Engineer: A phenylalanine is the only aromatic residue at this site on shikimate kinase from Propionibacteriaceae, and a helical minibinder is modelled against it.

The target sequence is: MLIGAPGSGKSAVGALLAERWGVPHHDVDALIEAEVGTTIAEVFATHGEEWFRRVEVETTAATLGRTGVVSLGGGAPLAPATQQALAGEVVVWLQVSVPVAAGRVGLNVARPLLLGNVRGRLMKLLEQRTPVYRSLATHTVDTDGLDPAQVADQVAAAVVVR

The starting binder is: SYKEDFEVAIEAVNEDKERLEEILENDPDIDPALRREMERLVERIEGFMKLLEMLIDELENGEEISKEMVEDVFELFFDLGEKAQEALARYQ

Modelled complex:
């Protein structure tokens, strides 16, 4: 199970680990979109945020019963039911600093001054999420300065019991 | 303001979408898995732009948007940005 803020590389690292281990990659946001037949943004527009969060909890719980590498959406670990479901699971927190995350999500491109308020929102998101991720993680990998393949190497090394 | 932040976000994701669409139109030999990923990402960006257009219209009509919805919108924005940068980097 991979958790982390936007810019941590959860999906890219999850896909690489799944390929490396010969197992499926389960991206919960993608599974939600496949189940509902439309994008998450359209779900927000038509059904609202509360409805989405209920589907997210249900899809996460169903996915934990499957073989493979699971990548959670950044907000999924905030739900108390999901936190309870993660008890006893291997949970890897992919850590990222604000400056690095900003680059990875494209905020350092061309118009950094126009994106100033938006960058502040990323900083607040990371600050608010860090205590939750820390409390759930069984393993932590710092992604700063690493590409997805290097992160996948460290995740693999961390979860191999010695 | 929320409206200004939404307008900036629309502009940013539209730039990413245009770069992805240019690749999809002009490179018939792209790795099929990467092509499918870019196509899905364009769809996600289009849905996101529609959501923001709706929210901007609500703000222009004097409606309020919850803090939770704004936070979720920007989490989607950051996720889309990350996915676009990853796809573009794999292409190059």
């Amino acid at each position: 199970m991979l958790i982390g803020a936007p810019g941590s590389g959860k999906s890219a690292v999850g896909a690489l680990l799944a390929e490396r281990w010969g197992v499926p990659h389960h991206d919960v946001d993608a599974l939600i979109e496949a189940e509902v037949g439309t994008t998450i943004a359209e779900v927000f527009a038509t059904h609202g945020e509360e409805w989405f969060r209920r589907v997210e909890v249900e899809t996460t719980a169903a996915t934990l019963g499957r073989t493979g590498v699971v990548s959670l959406g950044g907000g999924a670990p905030l739900a108390p039911a999901t936190q309870q479901a993660l008890a006893g699971e291997v949970v890897v927190w992919l850590q990222v600093s604000v400056p690095v995350a900003a680059g990875r999500v494209g905020l350092n491109v061309a118009r950094p001054l126009l994106l100033g308020n938006v960058r502040g929102r990323l900083m607040k998101l990371l600050e608010q999420r860090t205590p939750v991720y820390r409390s759930l993680a069984t393993h932590t990998v710092d992604t700063d300065g690493l590409d997805p393949a290097q992160v996948a190497d460290q995740v693999a090394a961390a979860v191999v019991v010695r | 303001s929320y409206k200004e932040d939404f307008e900036v976000a629309i502009e940013a994701v539209n730039e990413d979408k245009e770069r992805l669409e240019e690749i999809l139109e002009n490179d018939p030999d792209i790795d099929p898995a990467l092509r499918r990923e870019m196509e899905r990402l364009v769809e996600r960006i289009e849905g996101f732009m529609k959501l923001l257009e709706m929210l901007i219209d609500e703000l222009e009509n004097g409606e309020e948007i919850s803090k939770e919805m704004v936070e979720d919108v920007f989490e989607l924005f950051f996720d889309l940005g990350e996915k676009a940068q990853e796809a573009l980097a794999r292409y190059q």

Analyst: Every structure and binding effect here is computed, and none is measured. Swaps always refer to the binder, and each variant is built on and compared with the current lead, initially the starting design.

Engineer: Does combining p.Leu51Glu, p.Phe78Leu and p.Gly81Ile tend to improve or spoil binding?

Analyst: It is predicted to spoil it badly, and the model cannot place the binder reliably. In the lead, Leu51 on helix 2 rests on target Ala41, Phe44 and Ala45, while Phe78 on helix 3 nestles among target Pro6, Val105, Leu107, Val118, Arg121 and Leu122. Charging one greasy contact, shrinking another and adding bulk near target Val105 could each contribute.

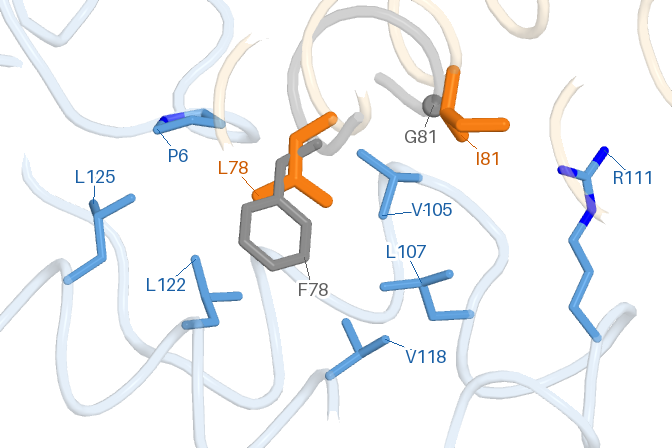
Swaps p.Phe78Leu and p.Gly81Ile near target Pro6, Val105 and Leu122, with old side chains gray, new ones orange and target residues blue. The close-ups each come from a single predicted structure, whose polar contacts are dashed; the discussion ignores those that don't recur across predictions.

Engineer: Rate p.Glu11Arg, p.Phe48Leu, p.Asp72Gly and p.Val73Thr as a modification.

Analyst: Beneficial, by prediction, and this becomes the current lead. On helix 3, Asp72 pairs with target Arg53 but also sits near the like-charged target Glu49; glycine removes both interactions. Arg11 gives up a salt bridge to target Arg111, and Leu48 and Thr73 only graze the surface. Binder Asp5 and Val8 now reach target Val118. Relieving repulsion may help, though no swap is isolated.

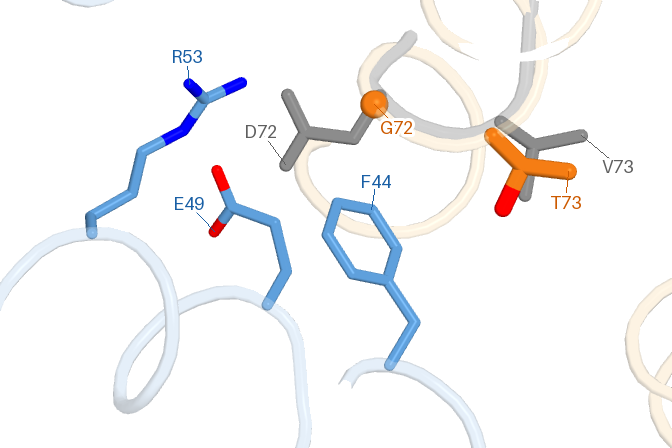
Swaps p.Asp72Gly and p.Val73Thr beside target Phe44, Glu49 and Arg53.

Engineer: Is the variant with p.Arg44Gln, p.Gly47Ser and p.Phe78Met a gain or a loss?

Analyst: Seemingly a wash in the model, so the lead stays. On helix 2, Gln44 trades a salt bridge with target Glu33 for a hydrogen bond, and Ser47 adds one to target Thr39. Met78 keeps only target Pro6 and Leu122 from the phenylalanine's pocket. Gains and losses may cancel.

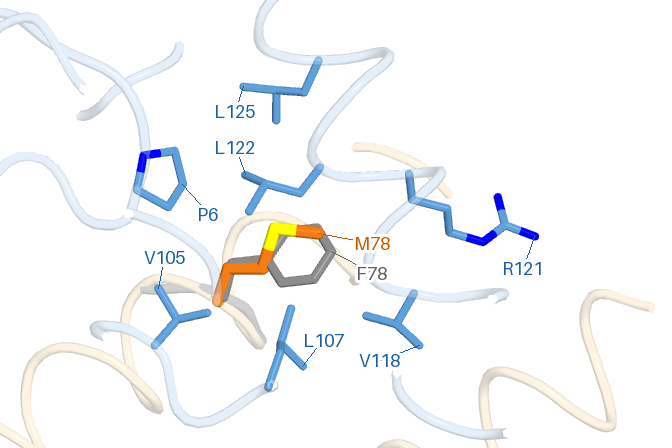
Swap p.Phe78Met among target Pro6, Val105, Val118 and Leu122.

Engineer: Sort p.Leu51Gly with p.Gly81Ala and p.Glu82Asp: stronger binder, weaker binder or no change?

Analyst: A much weaker predicted binder, with no dependable placement. Glycine removes the side chain covering target Ala41, Phe44 and Ala45. Glu82 on helix 3 hydrogen-bonds to the backbone of the target's Gly7, Ser8 and Gly9 loop, which the shorter aspartate may struggle to reach. Ala81's part is unclear.

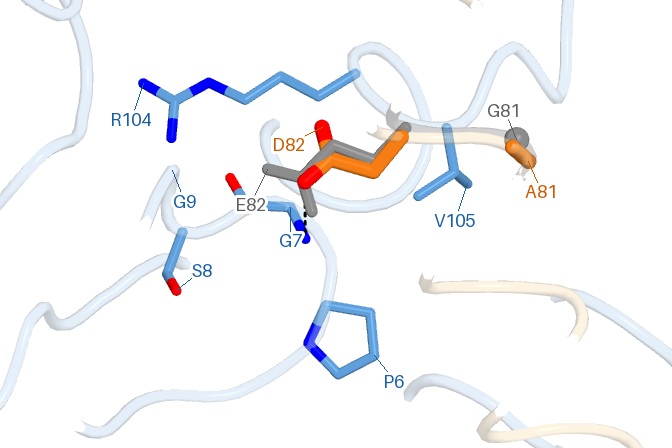
Swaps p.Glu82Asp and p.Gly81Ala near target Gly7, Ser8, Gly9 and Val105.

Engineer: Tell me plainly whether p.Met54Gln, p.Leu76Met, p.Gly81Lys and p.Glu82Gly help or harm.

Analyst: They harm predicted binding. Gly82 loses the hydrogen bonds to that target loop, whose backbone amides suit a carboxylate. Gln54 gains a bond to the backbone of target Ala45, Lys81 leans on target Val105, and Met76 keeps leucine's partners, but these apparently don't compensate. Binder Phe78 also loses target Val105.

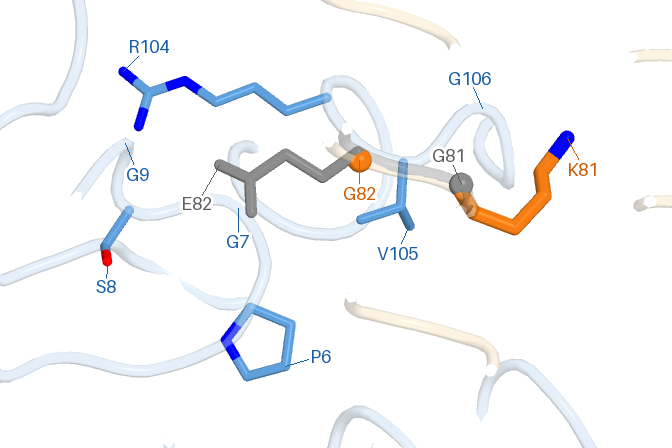
Swaps p.Glu82Gly and p.Gly81Lys beside target Gly7, Gly9, Arg104 and Val105.

Engineer: Do p.Asp5Gln, p.Phe74Asp, p.Glu75Gln and p.Gln85Tyr bring stronger binding than the current lead's?

Analyst: No, predicted binding weakens sharply. On helix 3, Glu75 forms salt bridges with target Arg53 and Arg129, whereas neutral glutamine offers Arg129 only a hydrogen bond. Gln5 likewise loses a bridge to target Arg121. Asp74 supplies one, but gives up the ring's packing there. Tyr85 shifts from target Gly106 to Arg104. Lost charge pairing and packing are both plausible causes.

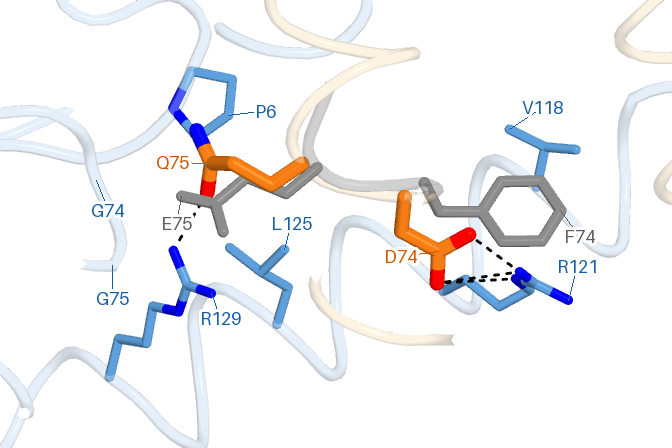
Swaps p.Glu75Gln and p.Phe74Asp near target Gly74, Arg121 and Arg129.

Engineer: Do p.Asp16Ile, p.Lys50Ser and p.Asp79Ser tend to improve binding or spoil it?

Analyst: They seem to do neither in the prediction, and aren't kept. Ile16 and Ser50 have no lasting target partner. Ser79 removes an acid from beside target Asp29, and binder Lys83 gains a salt bridge to target Asp27. Both look favorable, so the contacts don't explain the flat result.

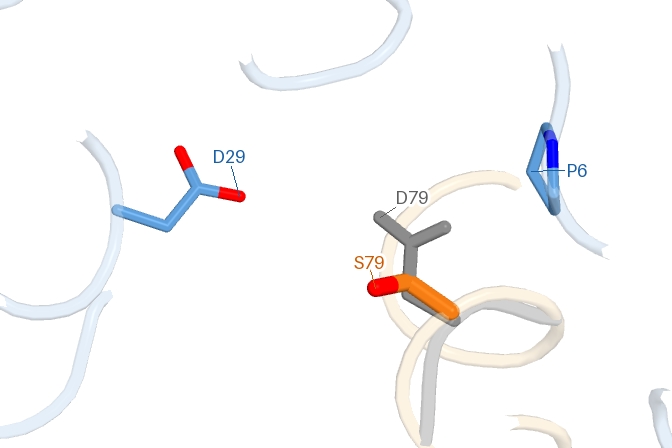
Swap p.Asp79Ser near target Pro6 and Asp29.

Engineer: How do you rate p.Ala12Leu, p.Arg44Gln and p.Glu68Gly?

Analyst: Most likely beneficial, as computed, and all are carried forward. On helix 1, position 12 exchanges a backbone hydrogen bond to target Arg111 for light contact with target Leu107, Val109 and Leu115, suitable company for leucine. Gln44 again hydrogen-bonds to target Glu33, and Gly68 removes an acid near target Glu49. Binder Asp5 gains a bond to the backbone of target Asn117. The credit can't be divided.

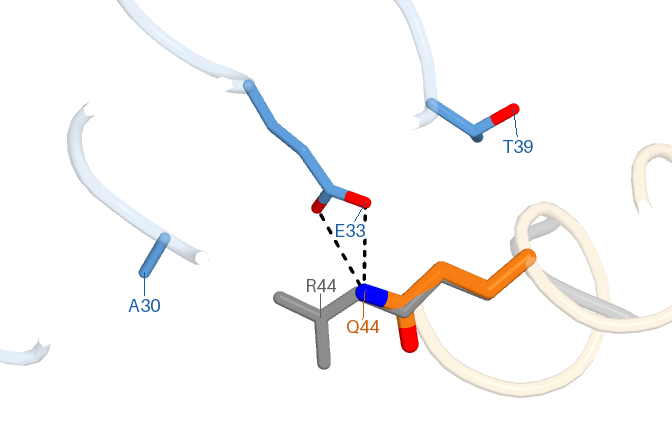
Swap p.Arg44Gln beside target Ala30, Glu33 and Thr39.

Engineer: Gain or loss for p.Asp5Asn, p.Gly68Leu, p.Glu75Asp and p.Leu76Trp?

Analyst: A large predicted loss. Leu76 on helix 3 fits against target Ile40, Ala41 and Phe44; tryptophan leaves Phe44 and meets target Asp29, perhaps because it is too bulky. Asp75 keeps its salt bridges but loses the backbone of target Gly74 and Gly75. Asn5 forfeits the bridge to target Arg121, while Leu68 hardly engages.

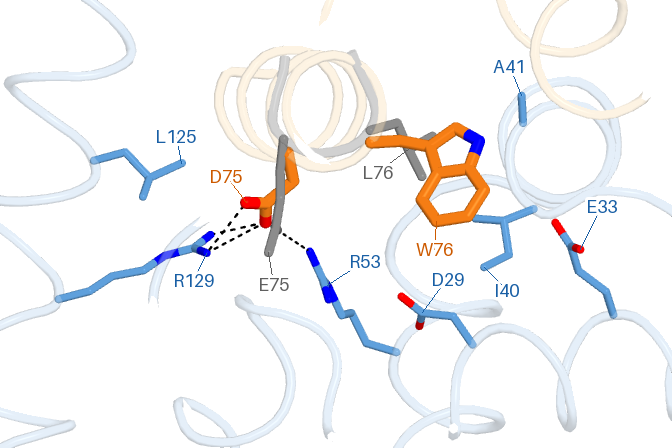
Swaps p.Glu75Asp and p.Leu76Trp near target Asp29, Ile40, Arg53 and Arg129.

Engineer: Which bin takes p.Val8Tyr, p.Met54Leu and p.Met69Arg: stronger, weaker or unchanged?

Analyst: Far weaker, the model says. Met69 on helix 3 lies across target Phe44, Gly48 and Glu49, but arginine makes only a backbone hydrogen bond to Glu49. Tyr8 adds target Leu114 to valine's partners, and Leu54 still touches target Ala45. Losing the methionine's cover is the most visible cost, though that is an inference.

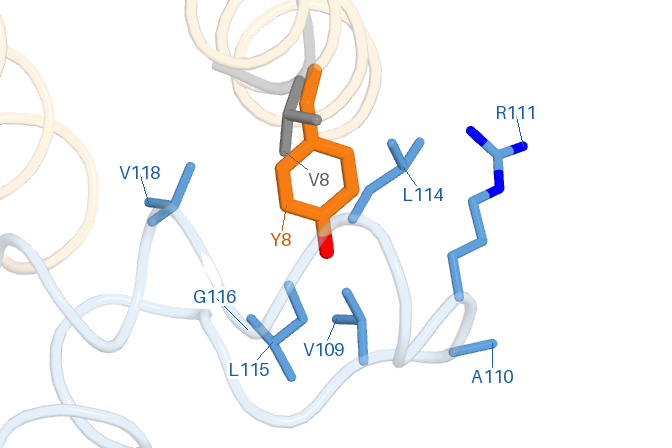
Swap p.Val8Tyr beside target Leu114, Leu115 and Val118.

Engineer: Do p.Tyr2Ala, p.Asp5Glu and p.Phe77Tyr help or harm?

Analyst: Neither, really, in the prediction, so the lead stands. On helix 1, Ala2 gives up most of the contact with target Arg121, while Glu5 preserves the salt bridge and packs against that arginine. Tyr77 keeps target Leu107 but loses Val118. Either acid appears workable at position 5.

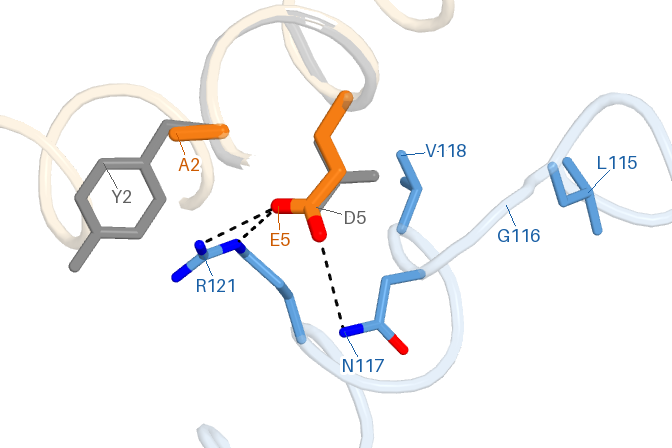
Swaps p.Asp5Glu and p.Tyr2Ala near target Asn117, Val118 and Arg121.

Engineer: Is binding stronger with p.Tyr2Lys, p.Asp5Ser, p.Glu75Arg and p.Phe78Leu?

Analyst: No, it is expected to be far weaker. Arg75 finds target Asp29, but puts positive charge beside target Arg53 and Arg129, glutamate's partners in the lead. Ser5 loses the salt bridge to target Arg121, Lys2 merely brushes that residue, and Leu78 no longer reaches it or target Val118. The charge reversal is a likely contributor.

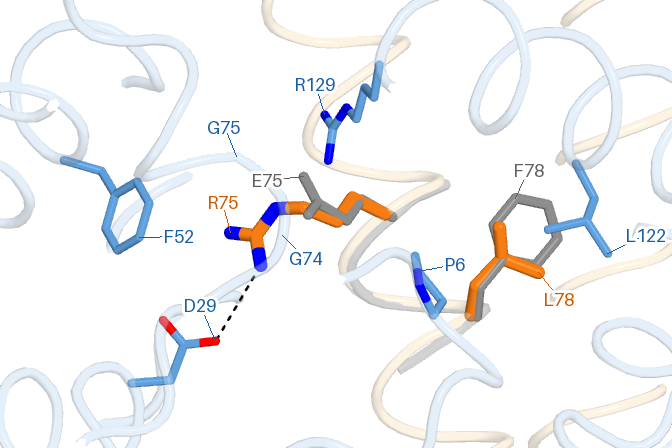
Swaps p.Glu75Arg and p.Phe78Leu near target Pro6, Asp29, Leu122 and Arg129.

Engineer: Taken together, do p.Gln44Ser, p.Met69Lys, p.Gln85Ser and p.Glu86Tyr improve or spoil binding?

Analyst: They spoil it greatly, as modelled. Lys69, like arginine, loses the packing on target Phe44, and Ser44 drops the hydrogen bond to target Glu33. Ser85 bonds to the backbone of target Arg104, and Tyr86 meets target Ala12 and Pro148, evidently without making up the difference. This again suggests that position 69 prefers a nonpolar side chain.

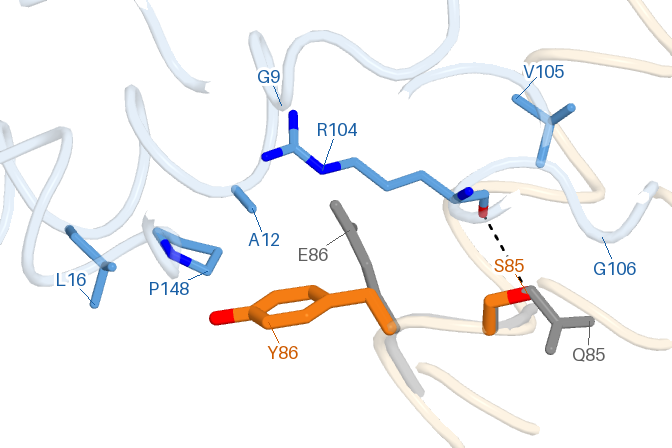
Swaps p.Gln85Ser and p.Glu86Tyr near target Ala12, Arg104 and Pro148.

Engineer: Give me a rating for p.Leu51Asn, p.Glu71Asp and p.Glu82Leu.

Analyst: Very harmful, according to the prediction. Polar Asn51 only skims the target patch that leucine covers. Leu82 packs against target Arg104 and Val105, but its side chain cannot hydrogen-bond to target Gly7 and Gly9. Asp71 stays peripheral, so the likelier problem is the mismatched chemistry at 51 and 82.

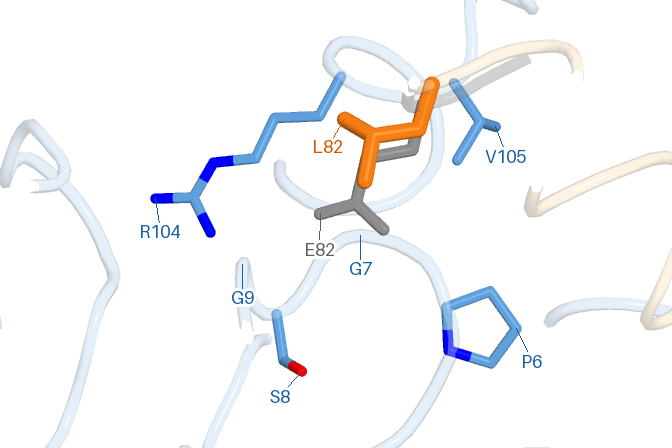
Swap p.Glu82Leu beside target Gly7, Gly9, Arg104 and Val105.

Engineer: Is the combination of p.Ser1Phe, p.Lys50Asn, p.Leu51Phe and p.Leu76Met a gain or a loss?

Analyst: Seemingly a heavy loss in the model. Phe51 keeps target Phe44 and Ala45 but loses Ala41, while Met76 retains target Ile40, Ala41 and Phe44. Phe1 and Asn50 make no sustained contact, and binder Glu75 slips off target Leu125. Shape may matter at 51, but these modest changes don't fully explain the drop.

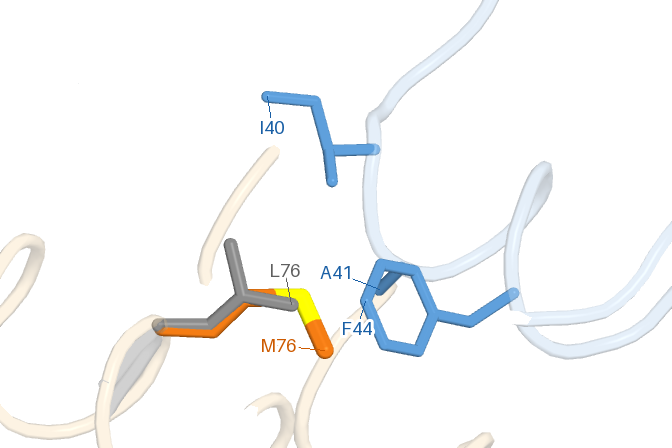
Swap p.Leu76Met against target Ile40, Ala41 and Phe44.

Engineer: Sort p.Gly47Ser, p.Lys50Arg, p.Glu71Asp and p.Phe74Met as stronger, weaker or no change.

Analyst: A stronger predicted binder, which becomes the current lead. Along helix 2, Ser47 hydrogen-bonds to target Thr39, Arg50 reaches target Glu42 where lysine has no stable partner, and binder Arg40 pairs with target Glu33. Met74 adds target Val118 to its Arg121 contact, and Asp71 remains marginal. Binder Glu75 loses target Arg53 and its backbone bonds, yet keeps Arg129. Better pairing with the target's acidic helix may outweigh that.

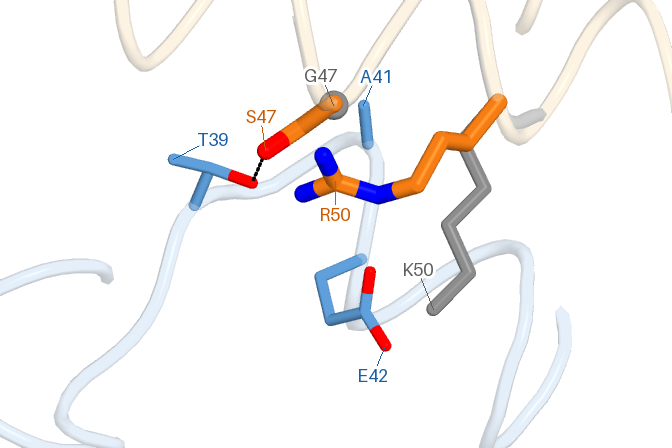
Swaps p.Gly47Ser and p.Lys50Arg beside target Thr39, Ala41 and Glu42.

Engineer: Plainly, do p.Tyr2Asp, p.Glu25Arg, p.Thr73Val and p.Met74Phe help or harm?

Analyst: Neither, as computed, so they aren't adopted. Asp2 replaces packing on target Arg121 with a salt bridge, Val73 settles on target Phe44, and Phe74 loses target Val118. Arg25 stays out of the interface. Binder Glu75 regains target Arg53 but loses Leu125. These look like even trades.

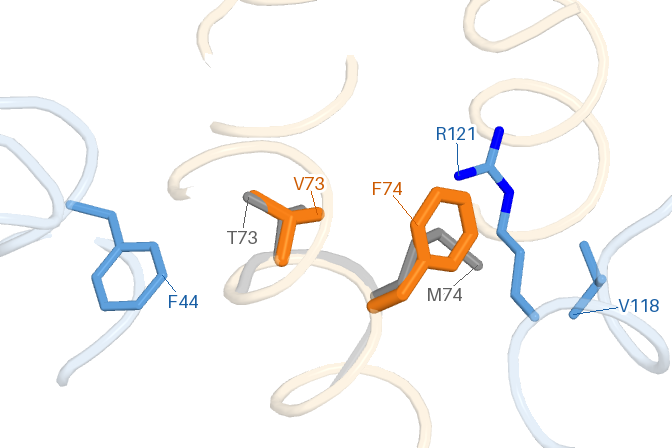
Swaps p.Met74Phe and p.Thr73Val near target Phe44, Val118 and Arg121.

Engineer: Do p.Arg11His, p.Leu51Phe and p.Leu76Lys bring stronger binding than the current lead's?

Analyst: No, modelled binding falls steeply. Lys76 forms a salt bridge with target Asp29 but abandons target Ala41 and Phe44. Phe51 again misses Ala41, His11 has no steady partner, and binder Met54 loses target Ala45. A new charge pair apparently cannot repay the disrupted hydrophobic packing.

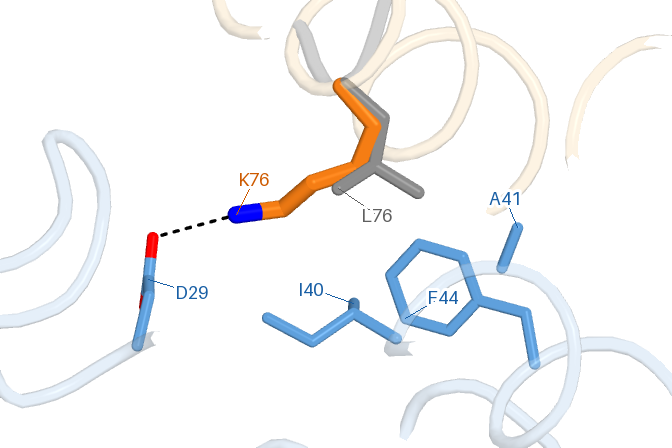
Swap p.Leu76Lys near target Asp29, Ile40, Ala41 and Phe44.

Engineer: Which design comes out best, and what does this target want?

Analyst: The best carries p.Glu11Arg, p.Ala12Leu, p.Arg44Gln, p.Gly47Ser, p.Phe48Leu, p.Lys50Arg, p.Glu68Gly, p.Glu71Asp, p.Asp72Gly, p.Val73Thr and p.Phe74Met. It is predicted to bind far better than the start, with a confidently modelled interface.

Its sequence is: SYKEDFEVAIRLVNEDKERLEEILENDPDIDPALRREMERLVEQIESLMRLLEMLIDELENGEEISKGMVDGTMELFFDLGEKAQEALARYQ

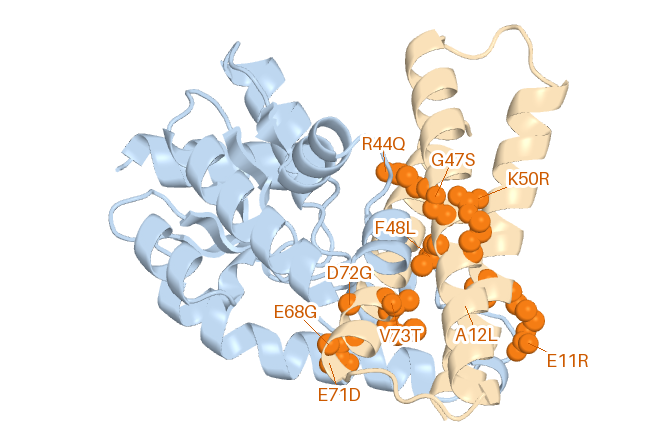
The final complex, with the target pale blue, the binder pale orange and side chains that differ from the start as orange spheres.

Analyst: Since the swaps come in groups, each preference is an inference. The predictions favor nonpolar cover around target Phe44 from binder Leu51, Met69 and Leu76, with Phe78, or possibly methionine, in the pocket by target Pro6 and Leu122. They favor acids at binder 5 for target Arg121, at 75 for target Arg129, and at 82, where glutamate reaches the backbone of target Gly7 and Gly9. At the rim, they favor binder Gln44, Ser47 and Arg50 facing target Glu33, Thr39 and Glu42, and no acids at binder 68 and 72 near target Glu49. They argue against charged, polar or bulky aromatic replacements around target Phe44, and against shortening, neutralizing or reversing the glutamates at binder 75 and 82, even when a new contact appears in exchange.